# Side-chain replacements in a nanobody directed at an invasion associated locus B family protein

The target was an invasion associated locus B family protein from Alphaproteobacteria.

Target sequence: MPVTPRECTMLMIRRRWLLATLAAIATLGGASAQDVAAWRVECTGDGKALDCRAVQQLFQRVQNQGDRLLVAVLVRRPPDAKTAQMTMQLPLGVNLTEAIRVRVDGGAPERQPIQTCTNVGCFVSMSVNDKFLAAMRTGKELKLTVYDTNKKPVEMSLPLLGFALAYDKVKS

Starting nanobody, numbered sequentially along the chain: QVQLQESGGGLVQAGGSLRLSCAASGNTDGIFYMGWYRQAPGKEREFVAGILFGIPNYADSVKGRFTISRDNAKNTVYLQMNSLKPEDTAVYYCAAQKGFRTPLYWGQGTQVTVSS

Computed backbone of the complex, before any changes:
Amino acid sequence: MPVTPRECTMLMIRRRWLLATLAAIATLGGASAQDVAAWRVECTGDGKALDCRAVQQLFQRVQNQGDRLLVAVLVRRPPDAKTAQMTMQLPLGVNLTEAIRVRVDGGAPERQPIQTCTNVGCFVSMSVNDKFLAAMRTGKELKLTVYDTNKKPVEMSLPLLGFALAYDKVKS
Amino acid sequence: QVQLQESGGGLVQAGGSLRLSCAASGNTDGIFYMGWYRQAPGKEREFVAGILFGIPNYADSVKGRFTISRDNAKNTVYLQMNSLKPEDTAVYYCAAQKGFRTPLYWGQGTQVTVSS
Repeated sequence: MPVTPRECTMLMIRRRWLLATLAAIATLGGASAQDVAAWRVECTGDGKALDCRAVQQLFQRVQNQGDRLLVAVLVRRPPDAKTAQMTMQLPLGVNLTEAIRVRVDGGAPERQPIQTCTNVGCFVSMSVNDKFLAAMRTGKELKLTVYDTNKKPVEMSLPLLGFALAYDKVKS
Repeated sequence: QVQLQESGGGLVQAGGSLRLSCAASGNTDGIFYMGWYRQAPGKEREFVAGILFGIPNYADSVKGRFTISRDNAKNTVYLQMNSLKPEDTAVYYCAAQKGFRTPLYWGQGTQVTVSS
């Protein structure tokens, strides 16, 4: 069983709470195509060692529209790892032949290939060196550039507010 | 700025078909999403169908009856509506999104009326 009832409930509860928090934002009209989401800590474990990650998700929402995940970013630090690992989940349909670009604010971009796609999205993982991690801890936005089917760039921005606190909880 | 212009609405008998079009003009670079929404009198605007990075998605109430498609060269999205029901009566709005964390652009809407 790849997903336990407890894991499903925890993920669904967090998603619903984020939606409830943003309900007031949605009533202010479609001024934003995204939910304001805090970086949060998710841990999995069933009597074994905990595997924790800092998570940020961006959803597309408009009045009475069903939620659509646009991007998810997960950051973990395994106990024996030299660097943090960042995994990004992108929408199906992004161009697979173009490496994505990842940067903090106006910093130098990192180019990363899309590694695999499943029925829930396309995935990119990268090691987060100390310089990039320091930028994420103090920066304002994590910026991803993906490409559409015509190889035209589309930029995604996620706020970094709260990342440092969430990450401090996962690296221990 | 992006401007959206809908066309193809009208009056049709139940069981009939209509094809809506929405042309995007202006600064259309970076549009990654186009979709259709509808608003019946006294109700909130609701999602009908959308294309995100070329992948279609539909509200449950229209699956199997409506088909969304996009001509990227013309920056135009289409909604083919078959087996129309009186419950489909609404103003249909086109929407587009070109930047994450930015508002959707909206068209002015086109009326669809399905008579029994």

All structures and effects on binding described here were predicted by computation, and none was measured.

1. The combined Ile55Val, Gln97Thr, Thr102Pro and Leu104Pro replacements greatly reduced predicted affinity relative to the starting nanobody. Ile55, in CDR2, had rested against target Leu92 and Gly93, and Gln97, in CDR3, had hydrogen-bonded to target Gln60. The variant could not be placed reliably on the target. Shorter side chains may have fallen short of these partners, while two new prolines may have constrained CDR3.

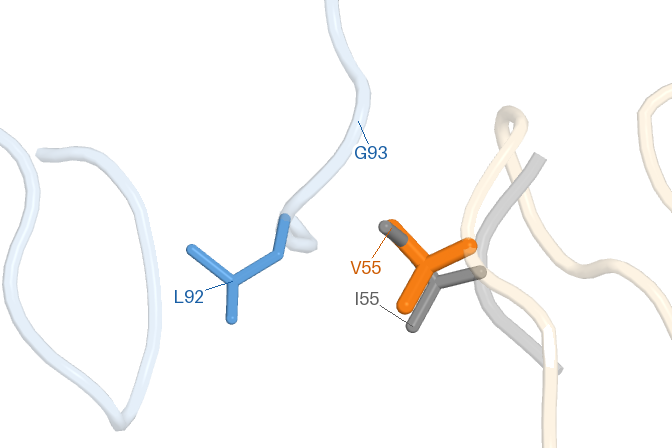
Ile55Val beside target Leu92 and Gly93, with the old side chain in gray, the new one in orange and target residues in blue. Throughout, dashed lines are the polar contacts of just the one model drawn; a bond that most other predictions lack is treated as absent in the text.

2. Upon Tyr33Gln and Pro103Tyr, the complex was predicted to form far less readily. Tyr33, in CDR1, had packed against target Gln60, whereas Pro103, in CDR3, had no persistent partner. No dependable binding mode emerged. Loss of the flat aromatic surface or of proline's backbone restraint could have been responsible.

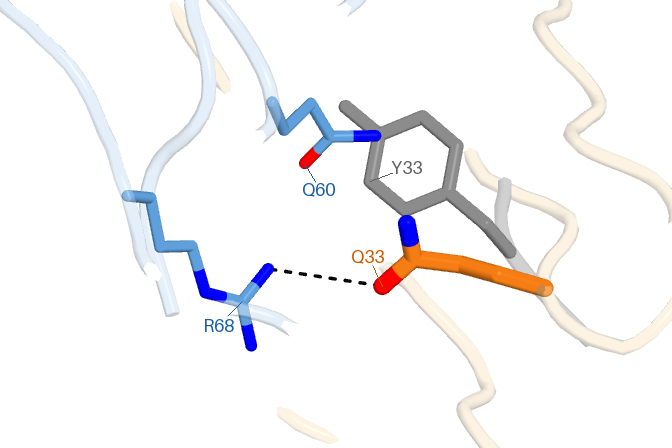
Tyr33Gln with target Gln60 and Arg68.

3. For predicted binding, Phe100Ala with Thr102Ile was very harmful. The ring of Phe100, in CDR3, had covered a hydrophobic patch of target Leu58, Leu70, Val154 and Met156, while Thr102 made no lasting contact. A methyl group could bury little of that patch, which may explain why the variant found no well-defined position.

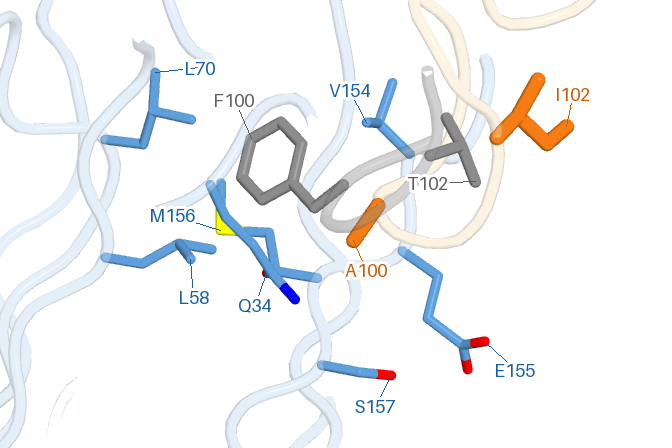
Phe100Ala and Thr102Ile, overlaid on the earlier pose, with target Leu58, Leu70, Val154 and Met156.

4. The Asn57Gln and Arg101Ala replacements sharply lowered predicted affinity. Asn57, in CDR2, had only grazed target Arg68. Arg101, in CDR3, had formed a salt bridge with target Glu141, packed against Leu58 and Ser157, and hydrogen-bonded through its backbone to Gln34. Removing its charge and length seemed the likelier reason that no reliable complex was obtained.

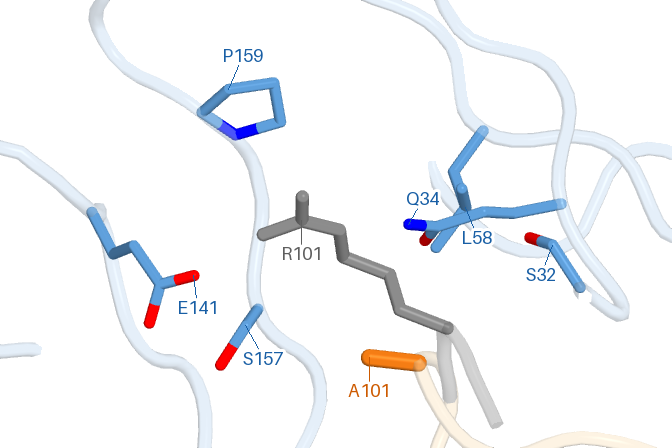
Arg101Ala, overlaid on the earlier pose, with target Gln34, Leu58, Glu141 and Ser157.

5. Upon Phe53Asn, Asn57Asp, Arg101Lys and Pro103Val, the modelled complex formed much less readily, and its geometry was uncertain. Phe53, in CDR2, had occupied a largely nonpolar site made by target Pro91, Gly93, Val94, Val146, Asp148, Val154 and Met156. A small polar amide was probably a poor substitute there. Lysine preserved the charge at position 101, but its adequacy could not be judged amid the other changes.

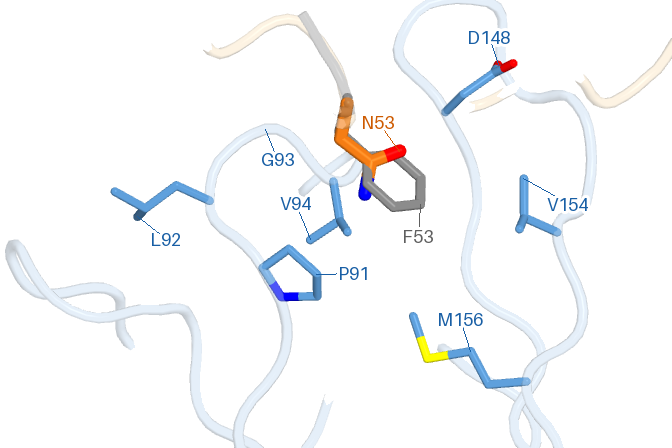
Phe53Asn, overlaid on the earlier pose, with target Pro91, Val94, Val154 and Met156.

6. For binding to the target, Asp29Glu with Arg101Thr was predicted to be highly detrimental, leaving no convincing arrangement. Asp29, in CDR1, had merely brushed target Lys152, and glutamate conserved its charge. Suspicion therefore fell on the short, neutral threonine, which could not reproduce arginine's ion pair with target Glu141.

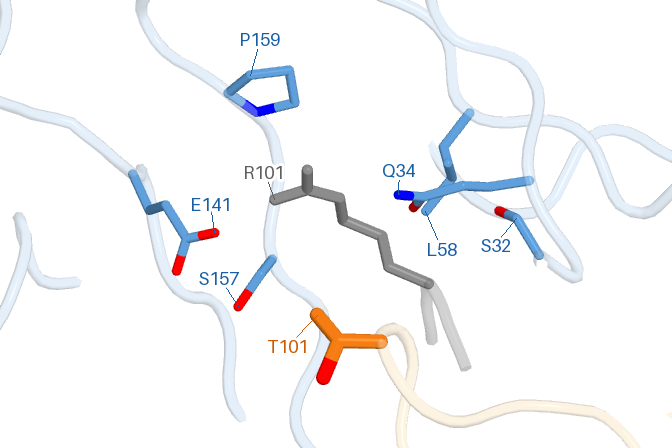
Arg101Thr, overlaid on the earlier pose, with target Leu58, Glu141 and Ser157.

7. The Phe53Trp and Phe100Val replacements markedly reduced computed affinity, and the docking became unreliable. Both original rings had contacted target Val154 and Met156. Since both new residues were hydrophobic, shape may have mattered: the indole may have crowded the site around target Val94, or the branched valine may have suited CDR3 poorly.

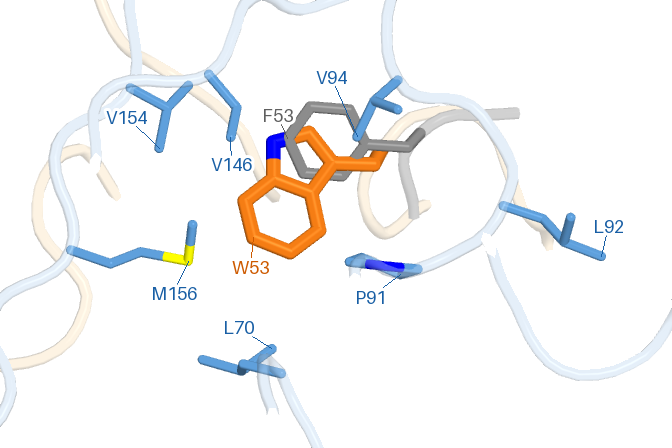
Phe53Trp with target Pro91, Val94, Val146, Val154 and Met156.

8. Upon Phe32Pro, Tyr33Trp, Arg101Val and Pro103Arg, the complex was predicted to form far less readily. In CDR1, Phe32 had lain against target Val154 and Tyr33 against target Gln60. Both surfaces were altered, and the arginine that paired with target Glu141 was removed. An arginine two positions along did not rescue the design, which had no settled orientation.

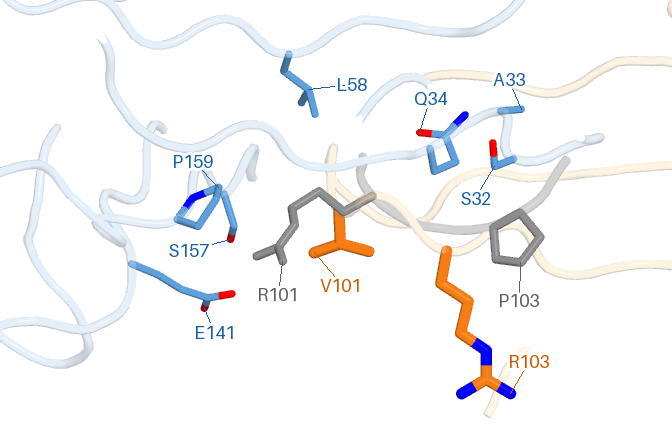
Arg101Val and Pro103Arg with target Gln34, Leu58, Glu141 and Ser157.

9. For predicted binding, Asn57Tyr with Pro103Asp was beneficial, and this became the best design so far. Tyr57 packed against target Arg68, which asparagine had scarcely reached, plausibly because an aromatic face offers a broad surface to an arginine side chain. Asp103 had no steady partner. Framework Phe47 gained a backbone hydrogen bond to target Asn64. Arg101 lost its salt bridge to target Glu141 and its packing on Ser157, so that ion pair was apparently not indispensable.

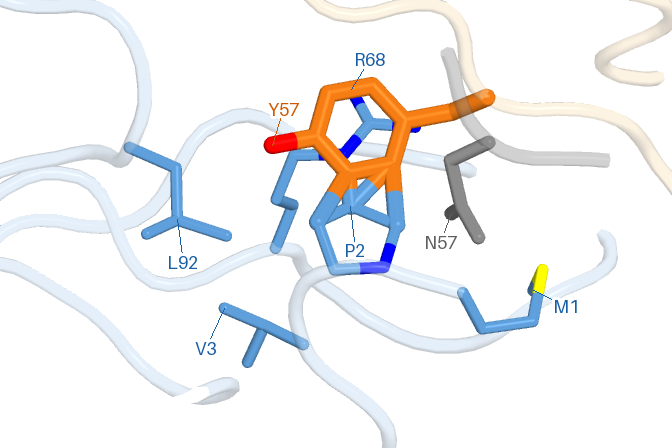
Asn57Tyr with target Arg68 and Leu92.

10. Added to design 9, the Phe32Tyr, Gln97Glu, Phe100Gly and Leu104Pro replacements greatly enhanced predicted affinity, and all were carried forward. The nanobody shifted on the target. Tyr32 reached target Leu70 as well as Val154. Glu97 kept the hydrogen bond to target Gln60, packed along Gln60 to Val62, and bonded to the backbone of Arg61 and Val62, an arrangement suited to a carboxylate accepting from backbone amides. Phe100 had by then packed only on target Met156, and Gly100 instead made a backbone-to-backbone hydrogen bond with target Glu155.

Pro104 packed on target Arg61 and Val62, where leucine had made no steady contact. Binder Tyr33 and Tyr37 also met Val62, while Phe47 lost both that contact and its bond to Asn64. Arg101 regained target Ser157. No single replacement could be credited, and Leu104Pro had fared very differently among the changes of design 1.

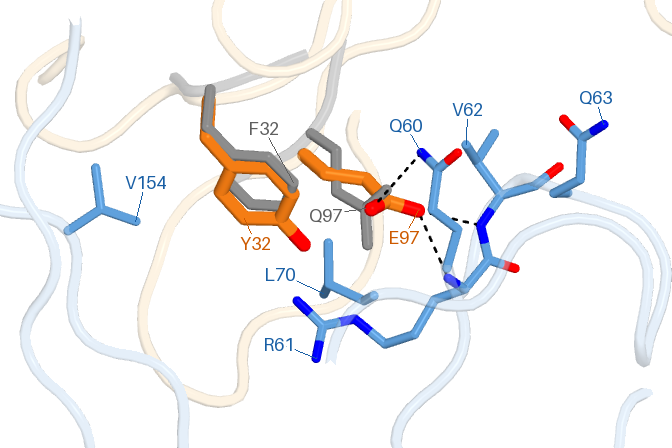
Gln97Glu and Phe32Tyr with target Gln60, Arg61, Val62, Leu70 and Val154.

11. Upon Gly30Ala, Tyr33Leu, Gly99Ser and Gly100Asp, the modelled complex formed much less readily than that of design 10 and lacked a clear geometry. Tyr33 had packed on target Gln60 and Val62. The glycines had lain along the target strand from Pro153 to Glu155, where added side chains may have obstructed close approach. Asp100 might also have been repelled by target Glu155.

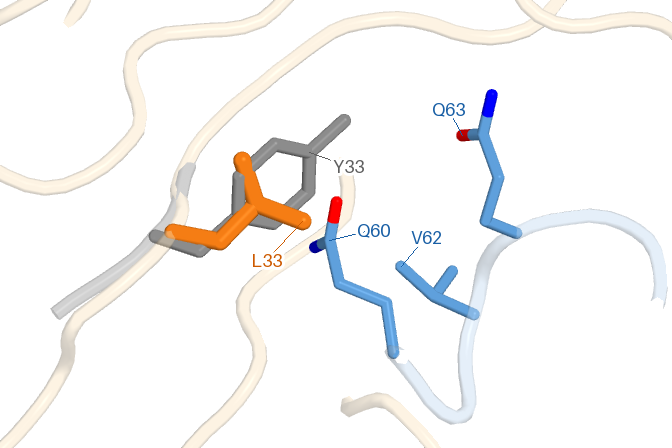
Tyr33Leu, overlaid on the earlier pose, with target Gln60, Val62 and Gln63.

12. For predicted binding, Gly100His with Arg101Ile was severely harmful. In the best design so far, Gly100 bonded to the backbone of target Glu155, and Arg101 again paired with target Glu141. Histidine may have disturbed the backbone pairing, and isoleucine could form no salt bridge. The variant's placement was unresolved.

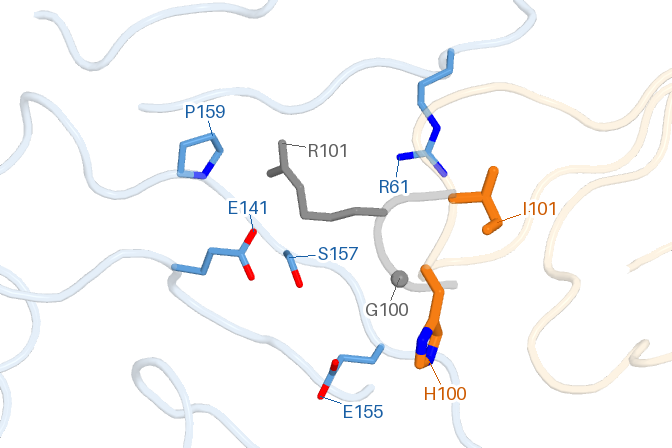
Arg101Ile and Gly100His, overlaid on the earlier pose, with target Glu141, Glu155 and Ser157.

13. The Ile55Ser and Glu97Gln replacements reduced predicted affinity, although the complex remained defined. Ser55 still touched target Leu92 and bonded to its backbone, but lost Gly93. Gln97 retained hydrogen bonds to target Gln60 and the Arg61 backbone, but not to the Val62 backbone. Binder Thr102 and Pro104 lost their contacts with Arg61, and Arg101 its packing on Ser157. New framework contacts with target Gln65 and Arg68 evidently did not compensate, suggesting that the isoleucine, the carboxylate or both were useful.

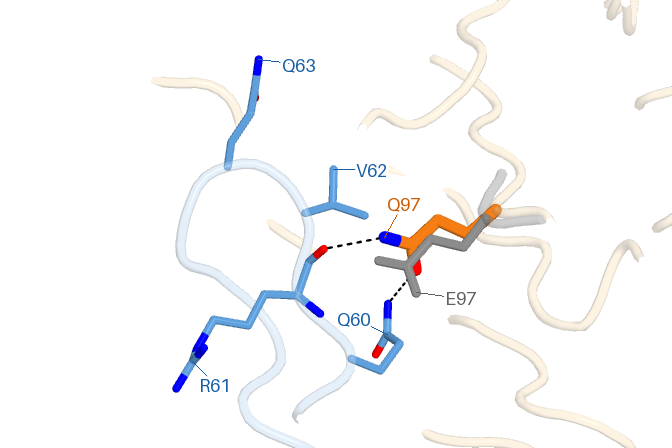
Glu97Gln with target Gln60, Arg61, Val62 and Gln63.

14. Upon Gly30Ile and Ile55Tyr, the complex was predicted to form far less readily, with no trustworthy binding mode. Gly30, in CDR1, had lightly touched target Pro153 and Val154, and Ile55 had fitted against target Leu92 and Gly93. Added bulk at either site may have held the loops away from the surface.

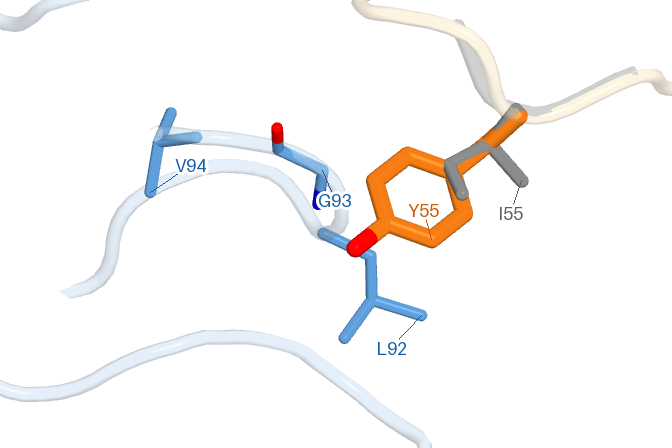
Ile55Tyr, overlaid on the earlier pose, with target Leu92, Gly93 and Val94.

15. For modelled binding, Ile55Tyr with Gly99His was very unfavorable, and the nanobody had no assured position. Gly99, in CDR3, had skimmed target Val154 and Glu155. The replacement shared with design 14 suggested that tyrosine fitted poorly beside target Leu92, but both designs also gave up a glycine, so the cause remained open.

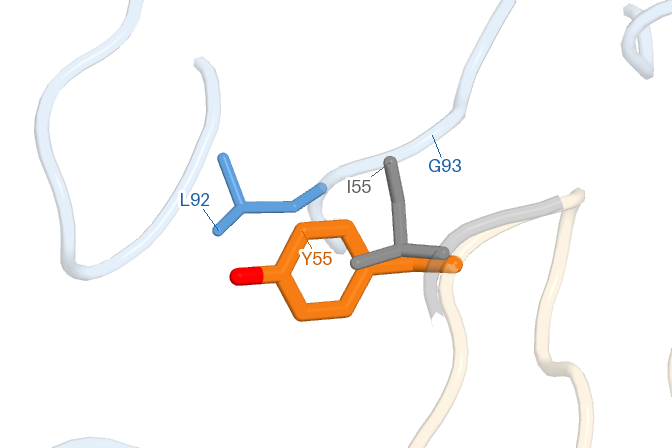
Ile55Tyr with target Leu92 and Gly93.

16. The Leu52Met and Gly54Thr replacements, both in CDR2, enhanced predicted affinity over design 10 and were retained. Leu52 had packed on target Arg68 and Leu70. Met52 kept both and added Gln60 and Pro91, presumably because its longer, flexible chain could follow the surface. Thr54 made only glancing contact with target Gly93 and Thr149, where glycine had no steady partner. Arg101 also gained packing on target Leu58 and Pro159. The contacts pointed to methionine, although it was not tested alone.

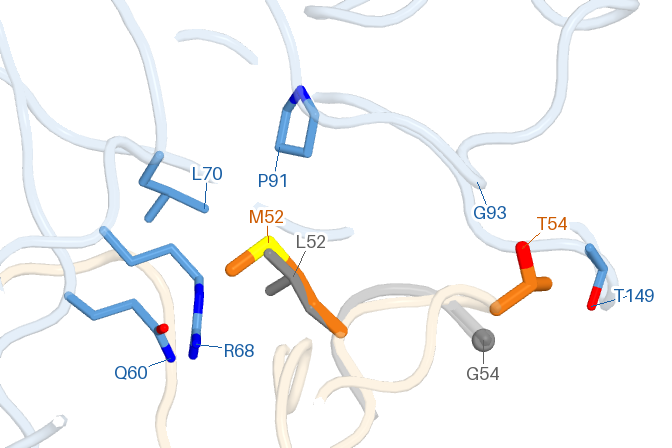
Leu52Met and Gly54Thr with target Gln60, Arg68, Leu70, Pro91, Gly93 and Thr149.

17. Upon Phe53Leu, Thr54Asn, Tyr57His and Arg101Gln, the predicted complex formed much less readily than that of design 16 and could not be modelled reliably. Beyond the marginal contact at position 54, the changes shrank the side chains in the target's Val94 site and against its Arg68, and removed the charge facing its Glu141. Any of these losses could have contributed.

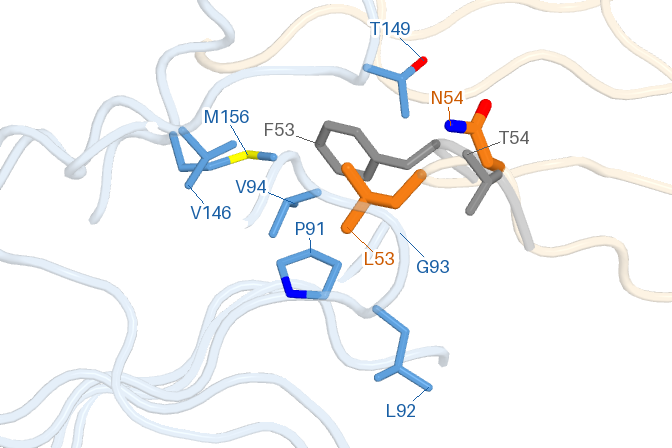
Phe53Leu and Thr54Asn, overlaid on the earlier pose, with target Pro91, Val94, Val146, Thr149 and Met156.

Design 16 was the best overall, with a confidently modelled interface and far better predicted binding than the starting nanobody. It carried Phe32Tyr, Leu52Met, Gly54Thr, Asn57Tyr, Gln97Glu, Phe100Gly, Pro103Asp and Leu104Pro.

Final sequence: QVQLQESGGGLVQAGGSLRLSCAASGNTDGIYYMGWYRQAPGKEREFVAGIMFTIPYYADSVKGRFTISRDNAKNTVYLQMNSLKPEDTAVYYCAAEKGGRTDPYWGQGTQVTVSS

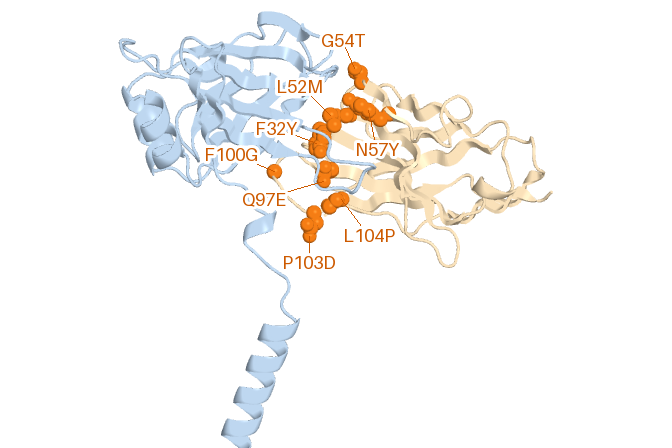
The whole final complex, with the target in pale blue, the binder in pale orange and side chains that differ from the start as orange spheres.

The predictions favored a binder that engaged three regions of the target. At the nonpolar surface around target Leu70, Pro91, Val94, Val154 and Met156, they favored Phe53 in the hollow, with flexible Met52, aliphatic Ile55 and aromatic Tyr32 nearby, and Tyr57 against target Arg68. Along target Gln60 to Val62, they favored the carboxylate of Glu97 bonding to the backbone, Tyr33 and Pro104 packing alongside, and Asp103, which ultimately formed a salt bridge with target Arg61. At the strand bearing target Glu155 and Ser157, they favored glycines at positions 99 and 100, with Gly99 pairing with the Ser157 backbone in the final model, followed by a long, cationic Arg101 reaching target Glu141.

The predictions disfavored every design that replaced Tyr33, Phe53, Ile55 or Arg101, or that added side chains at Gly30, Gly99 or the newly introduced Gly100. Because replacements always came in groups, these preferences are inferences from combinations.